Researcher: The target is a DUF2147 domain-containing protein from Erythrobacteraceae: MFKSLRFAAIAATASLIAAPALAQSSPVLGTWATAVDVQGQKIEAEMTFSQAGGAYAVAIKDGPMPGAPADAPPMESKISDVVVDGSKFTFKRALTTPQGAMNLTYTGTVDGDKLSGEVGSDFGPIAITGSRK

The starting design is an 87-residue minibinder: SSEEFEEEFEREKEEMEQLHEEMQSYEGEEDSEEERELKEEIMKLMRELMFMMYFKGYSEQYRKLMLNLMKKIIKLLKKYLKLKQNQ

Predicted complex (target, then binder):
């Protein structure tokens, strides 16, 4: 029993397992080069998942807008409802452009260096793919 | 000319929006298999058009592609509505 009590004390140090679980955060984390294929044209962006204080965040950097004048107003984007669960993610994006407002729902899964999913809109979902940068 | 192109673009966009609203007036009615397939293709093309308009909308090249896409959507909408009206 004496060695079992010492191993029980070592098992109390196994509360470090909670810390390794936090250190083994989601494979979704990082920066992804994404594409949406529309009529044979690619709409490209960078999508960055990060984590601070147990909360997940997403930042999107859209690709260049071809033909945009230098003084074109920037596209406004608000991200909300970010959920990351294992290799899966979902978030909402409220996008405001000179063309109007669009409410998008991103859902997807990562597998190694590949990202796949859908961008939902009022007209239904469209596929999004990506590669880890 | 650029003015003529933009006038055509706005006419087609308005017609597409009016026909789409008319298609929505049949919401809740049963669709045949052909009507369902048309509606699915229309919705697919409309979401692609929306993405092009929002992310590629400044480019003359892409605006020509969007105009052609709107004309295709209008053709499919008219086909759907004709089927509904002939039932």
């Amino acid at each position: 029993m004496f060695k079992s009590l010492r191993f029980a004390a070592i098992a109390a140090t196994a509360s470090l397992i909670a810390a390794p679980a936090l250190a083994q955060s989601s494979p979704v984390l990082g920066t992804w080069a994404t594409a949406v294929d529309v009529q044979g044209q690619k709409i490209e962006a960078e999508m960055t998942f990060s984590q601070a204080g147990g909360a997940y965040a997403v930042a999107i950097k859209d690709g260049p807008m071809p033909g945009a004048p230098a003084d074109a107003p920037p596209m406004e984007s608000k991200i909300s409802d970010v959920v990351v669960d294992g290799s899966k993610f979902t978030f909402k994006r409220a996008l405001t452009t000179p063309q109007g407002a669009m409410n998008l729902t991103y859902t997807g899964t990562v597998d190694g260096d590949k990202l796949s999913g859908e961008v939902g809109s009022d007209f239904g979902p469209i596929a999004i793919t990506g590669s880890r940068k | 000319s650029s003015e003529e192109f933009e006038e055509e673009f706005e006419r087609e966009k308005e017609e597409m929006e009016q026909l789409h609203e008319e298609m929505q007036s049949y919401e809740g009615e049963e669709d045949s298999e052909e009507e369902r397939e048309l509606k699915e293709e229309i919705m697919k093309l409309m979401r692609e058009l929306m993405f092009m308009m929002y992310f590629k909308g400044y480019s003359e090249q892409y605006r020509k592609l969007m105009l052609n896409l709107m004309k295709k959507i209008i053709k499919l909408l008219k086909k759907y509505l004709k089927l509904k009206q002939n039932q």

How does it sit?

Modeller: All structures and outcomes here are computed, not measured. The binder's second helix supplies most of the interface. Its F51 and F55 rest on largely nonpolar strand residues of the target, while M43, M46, R47 and M50 gather around target F123. The following binder loop lies along the target loop containing P66, and the third helix reaches target Q39 and Q41.

Researcher: Summarise what the binder substitution L69I does to binding.

Modeller: Predicted binding is essentially unaltered, so the starting design remains the baseline. Either side chain reaches target Q39 from the third helix, although binder M52 loses touch with that glutamine.

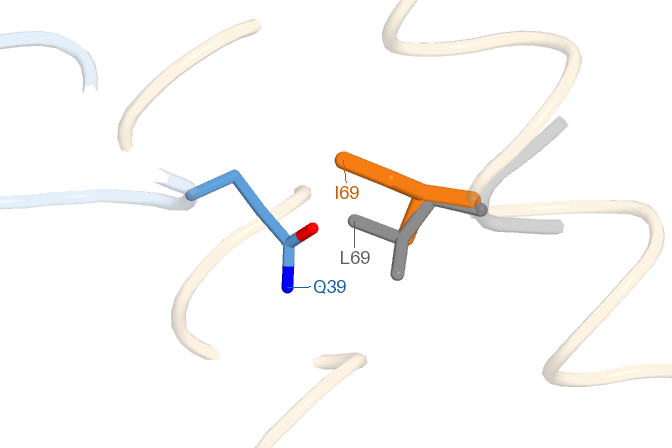
L69I beside target Q39, with the old side chain gray, the new one orange and the target blue. These views use one predicted model apiece and draw its polar contacts as dashes; the discussion ignores those that don't recur across predictions.

Researcher: Should Y54F be avoided?

Modeller: No, it boosts predicted binding and becomes the baseline. This second-helix ring gives up target Q99 and a hydrogen bond to the A101 backbone, but gains L95 and T97. Binder K56 also leaves target I43. Shedding the hydroxyl may let the ring settle against a more nonpolar surface.

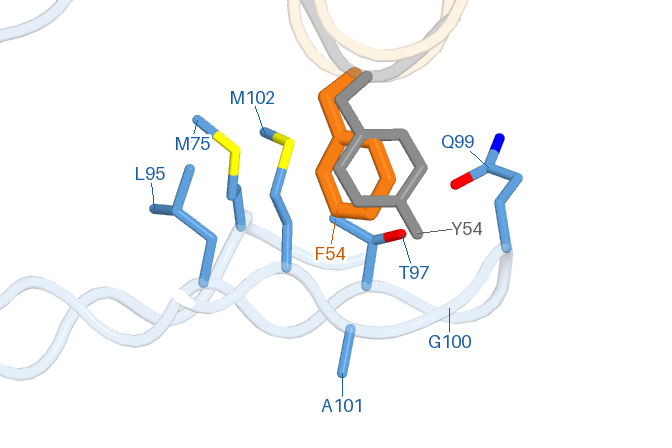
Y54F with target L95, T97, Q99, A101 and M102.

Researcher: True or false: compared with the baseline, F51R changes binding very little.

Modeller: False; modelled binding deteriorates sharply. The phenylalanine nestles among target V36, I43, L104, V119 and I126, whereas the mutant cannot be placed reliably. That greasy pocket probably offers a charge nothing to replace its surrounding water.

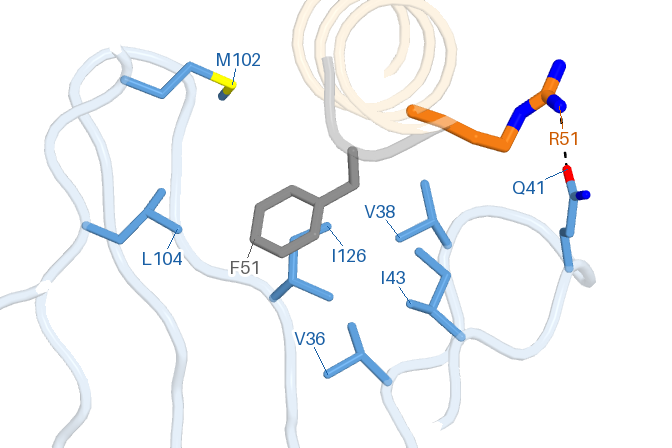
F51R with target V36, I43, L104 and I126.

Researcher: What's the likely effect of F51Y?

Modeller: A large predicted loss, with no dependable binding arrangement. The ring survives, so the pocket seems unable to accommodate the hydroxyl's polarity or added length.

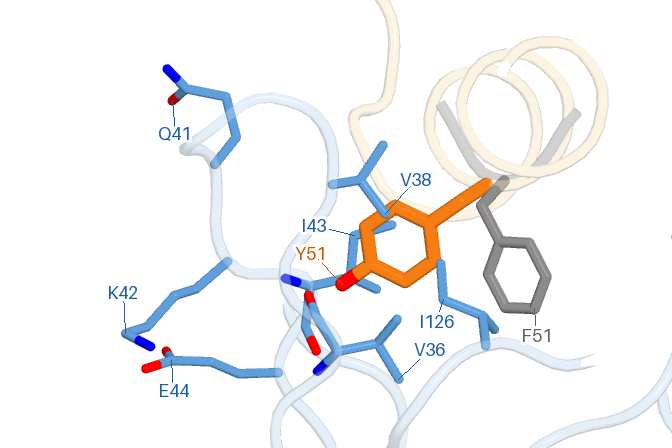
F51Y laid onto the earlier design's pose, with target V36, V38, I43 and I126.

Researcher: L65H: good idea or bad idea?

Modeller: Bad idea; computed binding drops. The third-helix leucine only grazes target Q41, while histidine lies against Q39. Binder E48 and K56 gain contacts, but binder F51 loses target V36. These mixed changes leave the drop without a clear explanation.

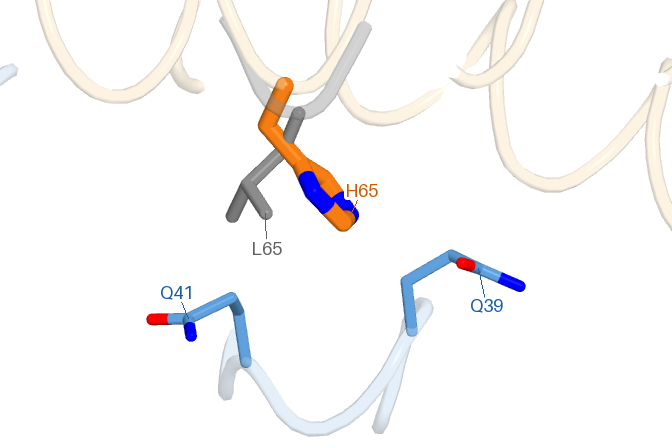
L65H with target Q39 and Q41.

Researcher: Sum up the consequence of Y62N.

Modeller: Greatly reduced binding is predicted. The third-helix tyrosine leans on target Q41 and hydrogen-bonds to it; with asparagine, the binder's placement becomes uncertain. Asparagine can form hydrogen bonds too, but probably lacks the necessary reach and broad face.

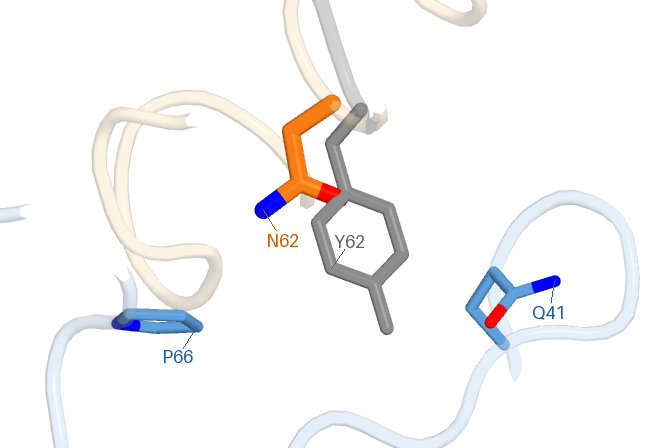
Y62N laid onto the earlier design's pose, with target Q41 and P66.

Researcher: Is F55Y one to avoid?

Modeller: Yes, predicted binding drops steeply. The ring keeps target I43, D62, M75 and L95 and even adds a hydrogen bond to R93. Elsewhere, binder H20 loses target F123, and binder F51 loses target V36. Accommodating the hydroxyl may cost more than the new bond repays.

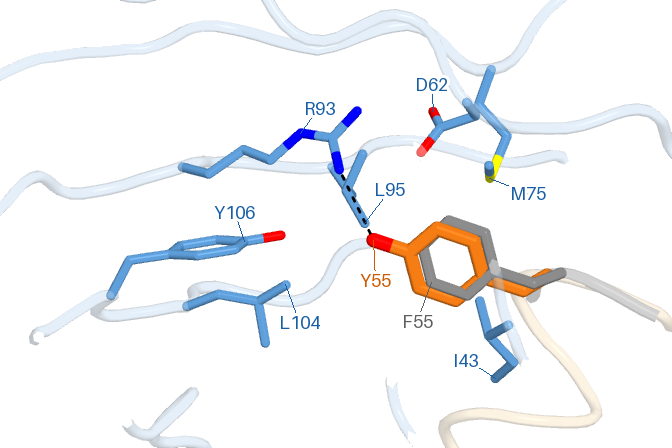
F55Y with target I43, D62, M75, R93 and L95.

Researcher: True or false: R47Q makes little difference.

Modeller: False; computed binding deteriorates. Arginine lies along target F123, G124 and P125, hydrogen-bonding to the backbone there. Glutamine instead bonds to S121 and the V119 and G124 backbones, touching F123 and I126. Farther away, binder K56 trades target P66 for P64, and binder Y62 loses its hydrogen bond to target Q41. The new bonds apparently fail to offset those losses.

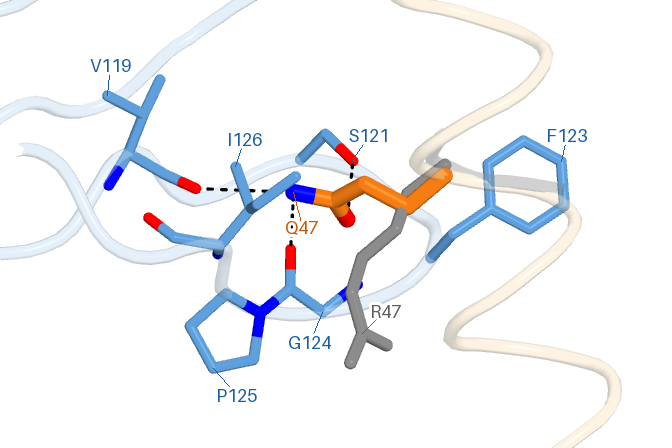
R47Q with target V119, S121 and F123 through I126.

Researcher: What should I expect from F51E?

Modeller: A large loss in predicted binding, and no trustworthy picture of the complex. Glutamate fares like arginine and tyrosine, suggesting that the phenylalanine's pocket rejects polar groups, whether negative, positive or neutral.

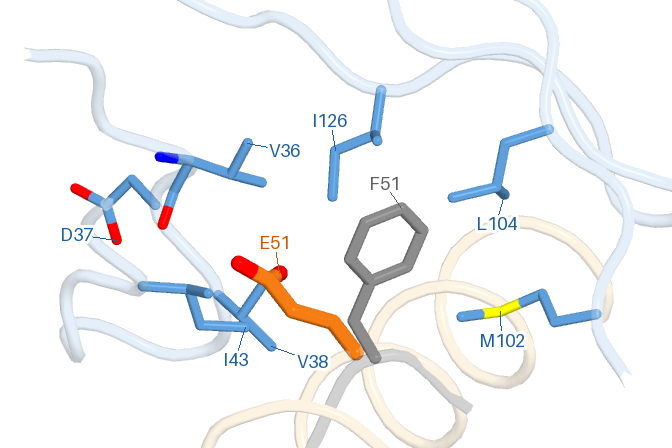
F51E laid onto the earlier design's pose, with target V36, I43, L104 and I126.

Researcher: Is F54Q a good or bad idea?

Modeller: Bad; modelled binding falls a long way. Glutamine keeps target T97 and M102 but loses L95, G100 and A101. The binder shifts, gaining contacts with target M65 and P66 while its H20, M43 and M46 leave target F123. A ring here, whether tyrosine or phenylalanine, probably helps hold the binder's orientation.

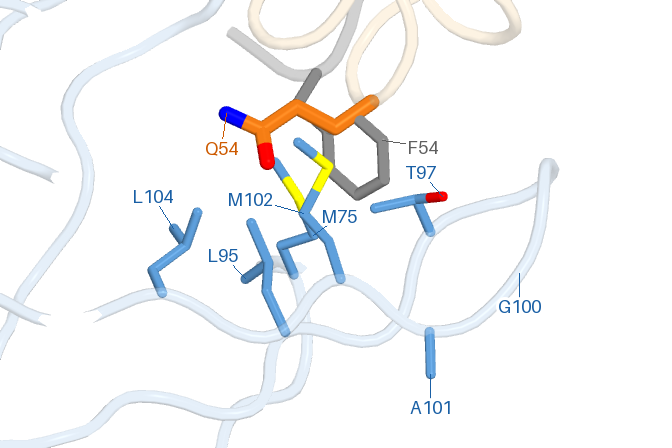
F54Q with target L95, T97, G100, A101 and M102.

Researcher: Summarise the effect of E48D.

Modeller: Enhanced binding is predicted, and it joins Y54F in the baseline. This second-helix residue keeps its contact with target V38 and its hydrogen bond to Q39, and now also nestles against Q39. Binder K56 gains a hydrogen bond to the target's K42 backbone. Binder R47 picks up target I126, giving up its bond to F123 and its packing against G124 and P125. The shorter acid may fit this spot more snugly.

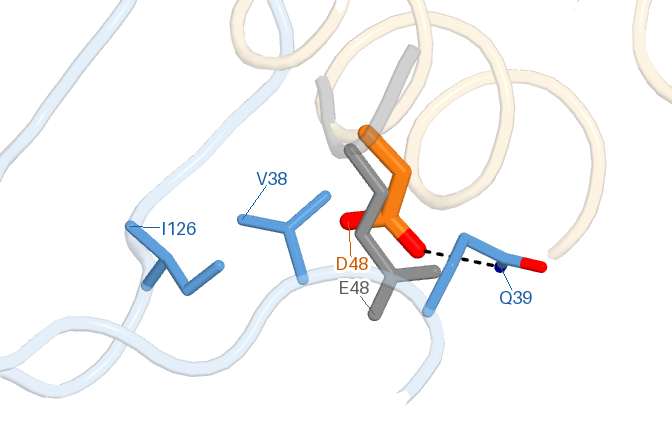
E48D with target V38, Q39 and I126.

Researcher: Should F55N be avoided?

Modeller: Yes, expected binding drops heavily. Phenylalanine's contacts with target I43, M75 and L95 give way to M65 as the binder moves. Binder M50 gains target S121, but binder F51 and F54 both lose contacts. Together with the tyrosine mutant, this suggests the site needs bulk without a polar tip.

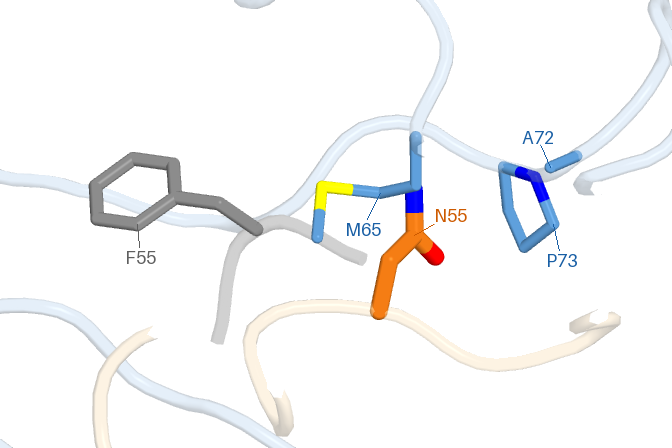
F55N with the old binder laid onto the new pose, beside target M65, A72 and P73.

Researcher: True or false: S2E changes binding very little.

Modeller: True, as predicted, so the baseline stays. Neither serine nor glutamate makes lasting contact with the target from this loop at the binder's N-terminus.

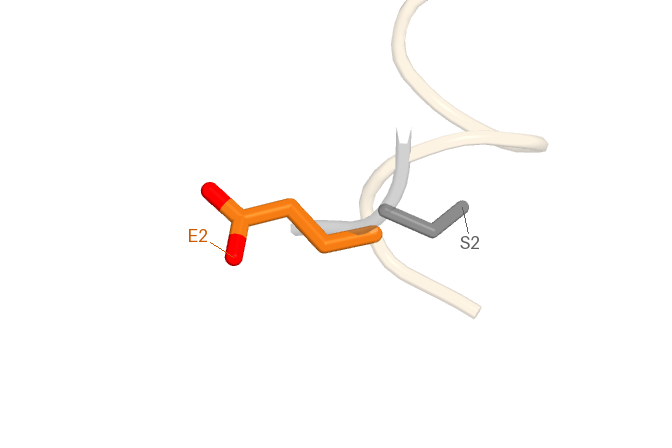
S2E, with no target residue near enough to draw.

Researcher: What is Y58F likely to do?

Modeller: No real change is predicted, and tyrosine stays. The loop's ring still lies along target M65, G67, A68 and P69, losing only A72, so the hydroxyl seems dispensable.

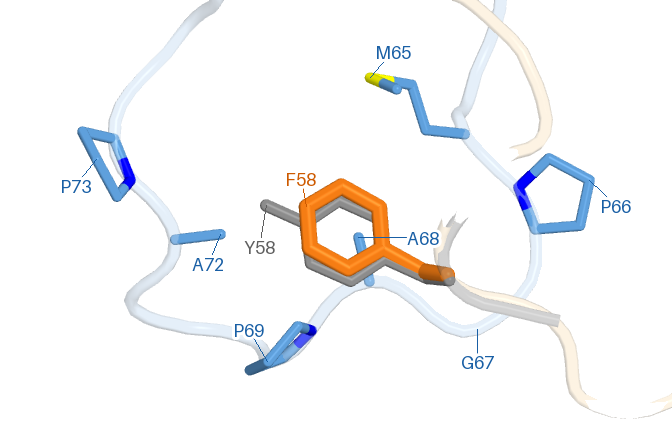
Y58F with target M65, G67, A68, P69 and A72.

Researcher: M50T: good or bad for binding?

Modeller: Neither, really; modelled binding holds steady, and methionine stays. Threonine touches target M102 in place of F123, perhaps an even exchange of nonpolar contacts.

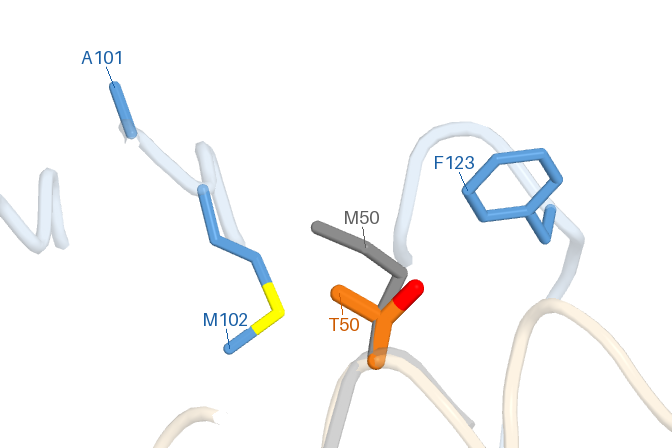
M50T with target A101, M102 and F123.

Researcher: Sum up what M43L does.

Modeller: Predicted binding is about the same, so the baseline stands. Methionine rests against target F123, whereas leucine only brushes it. Other binder residues around that ring may cover it well enough.

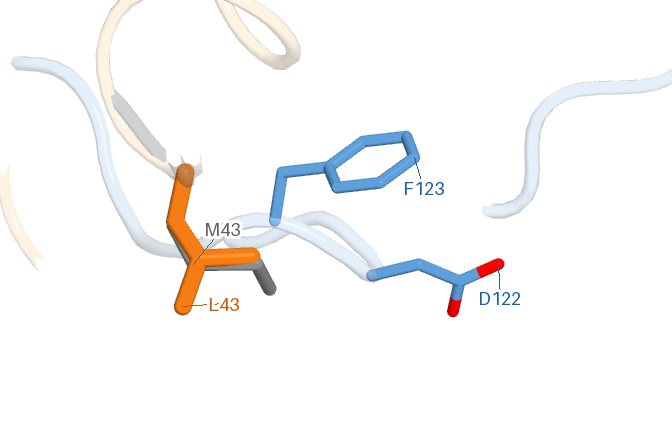
M43L with target D122 and F123.

Researcher: Which design comes out best?

Modeller: The one carrying Y54F and E48D, which has a confidently modelled interface and is predicted to bind better than the start: SSEEFEEEFEREKEEMEQLHEEMQSYEGEEDSEEERELKEEIMKLMRDLMFMMFFKGYSEQYRKLMLNLMKKIIKLLKKYLKLKQNQ

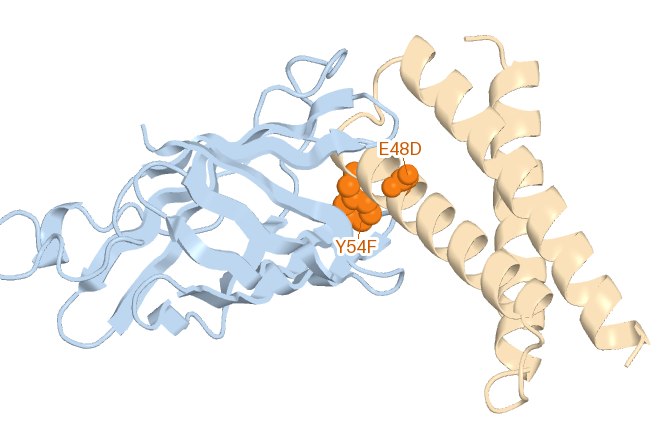
The final complex, with the target pale blue, the binder pale orange, and the Y54F and E48D side chains as orange spheres.

Researcher: What does this target want from a binder?

Modeller: The predictions favor phenylalanines at binder positions 51, 54 and 55, set against the target's nonpolar strand surface. Around that core, they prefer aspartate to glutamate at 48 for target Q39, arginine to glutamine at 47 for the backbone near target P125, and tyrosine to asparagine at 62 for target Q41. The substitutions at binder positions 2, 43, 50, 58 and 69 matter little, while histidine at 65 is disfavored. Above all, the predictions argue against charges or a hydroxyl at 51, and against hydroxyls or amides at 54 and 55, even where a hydroxyl offers a hydrogen bond.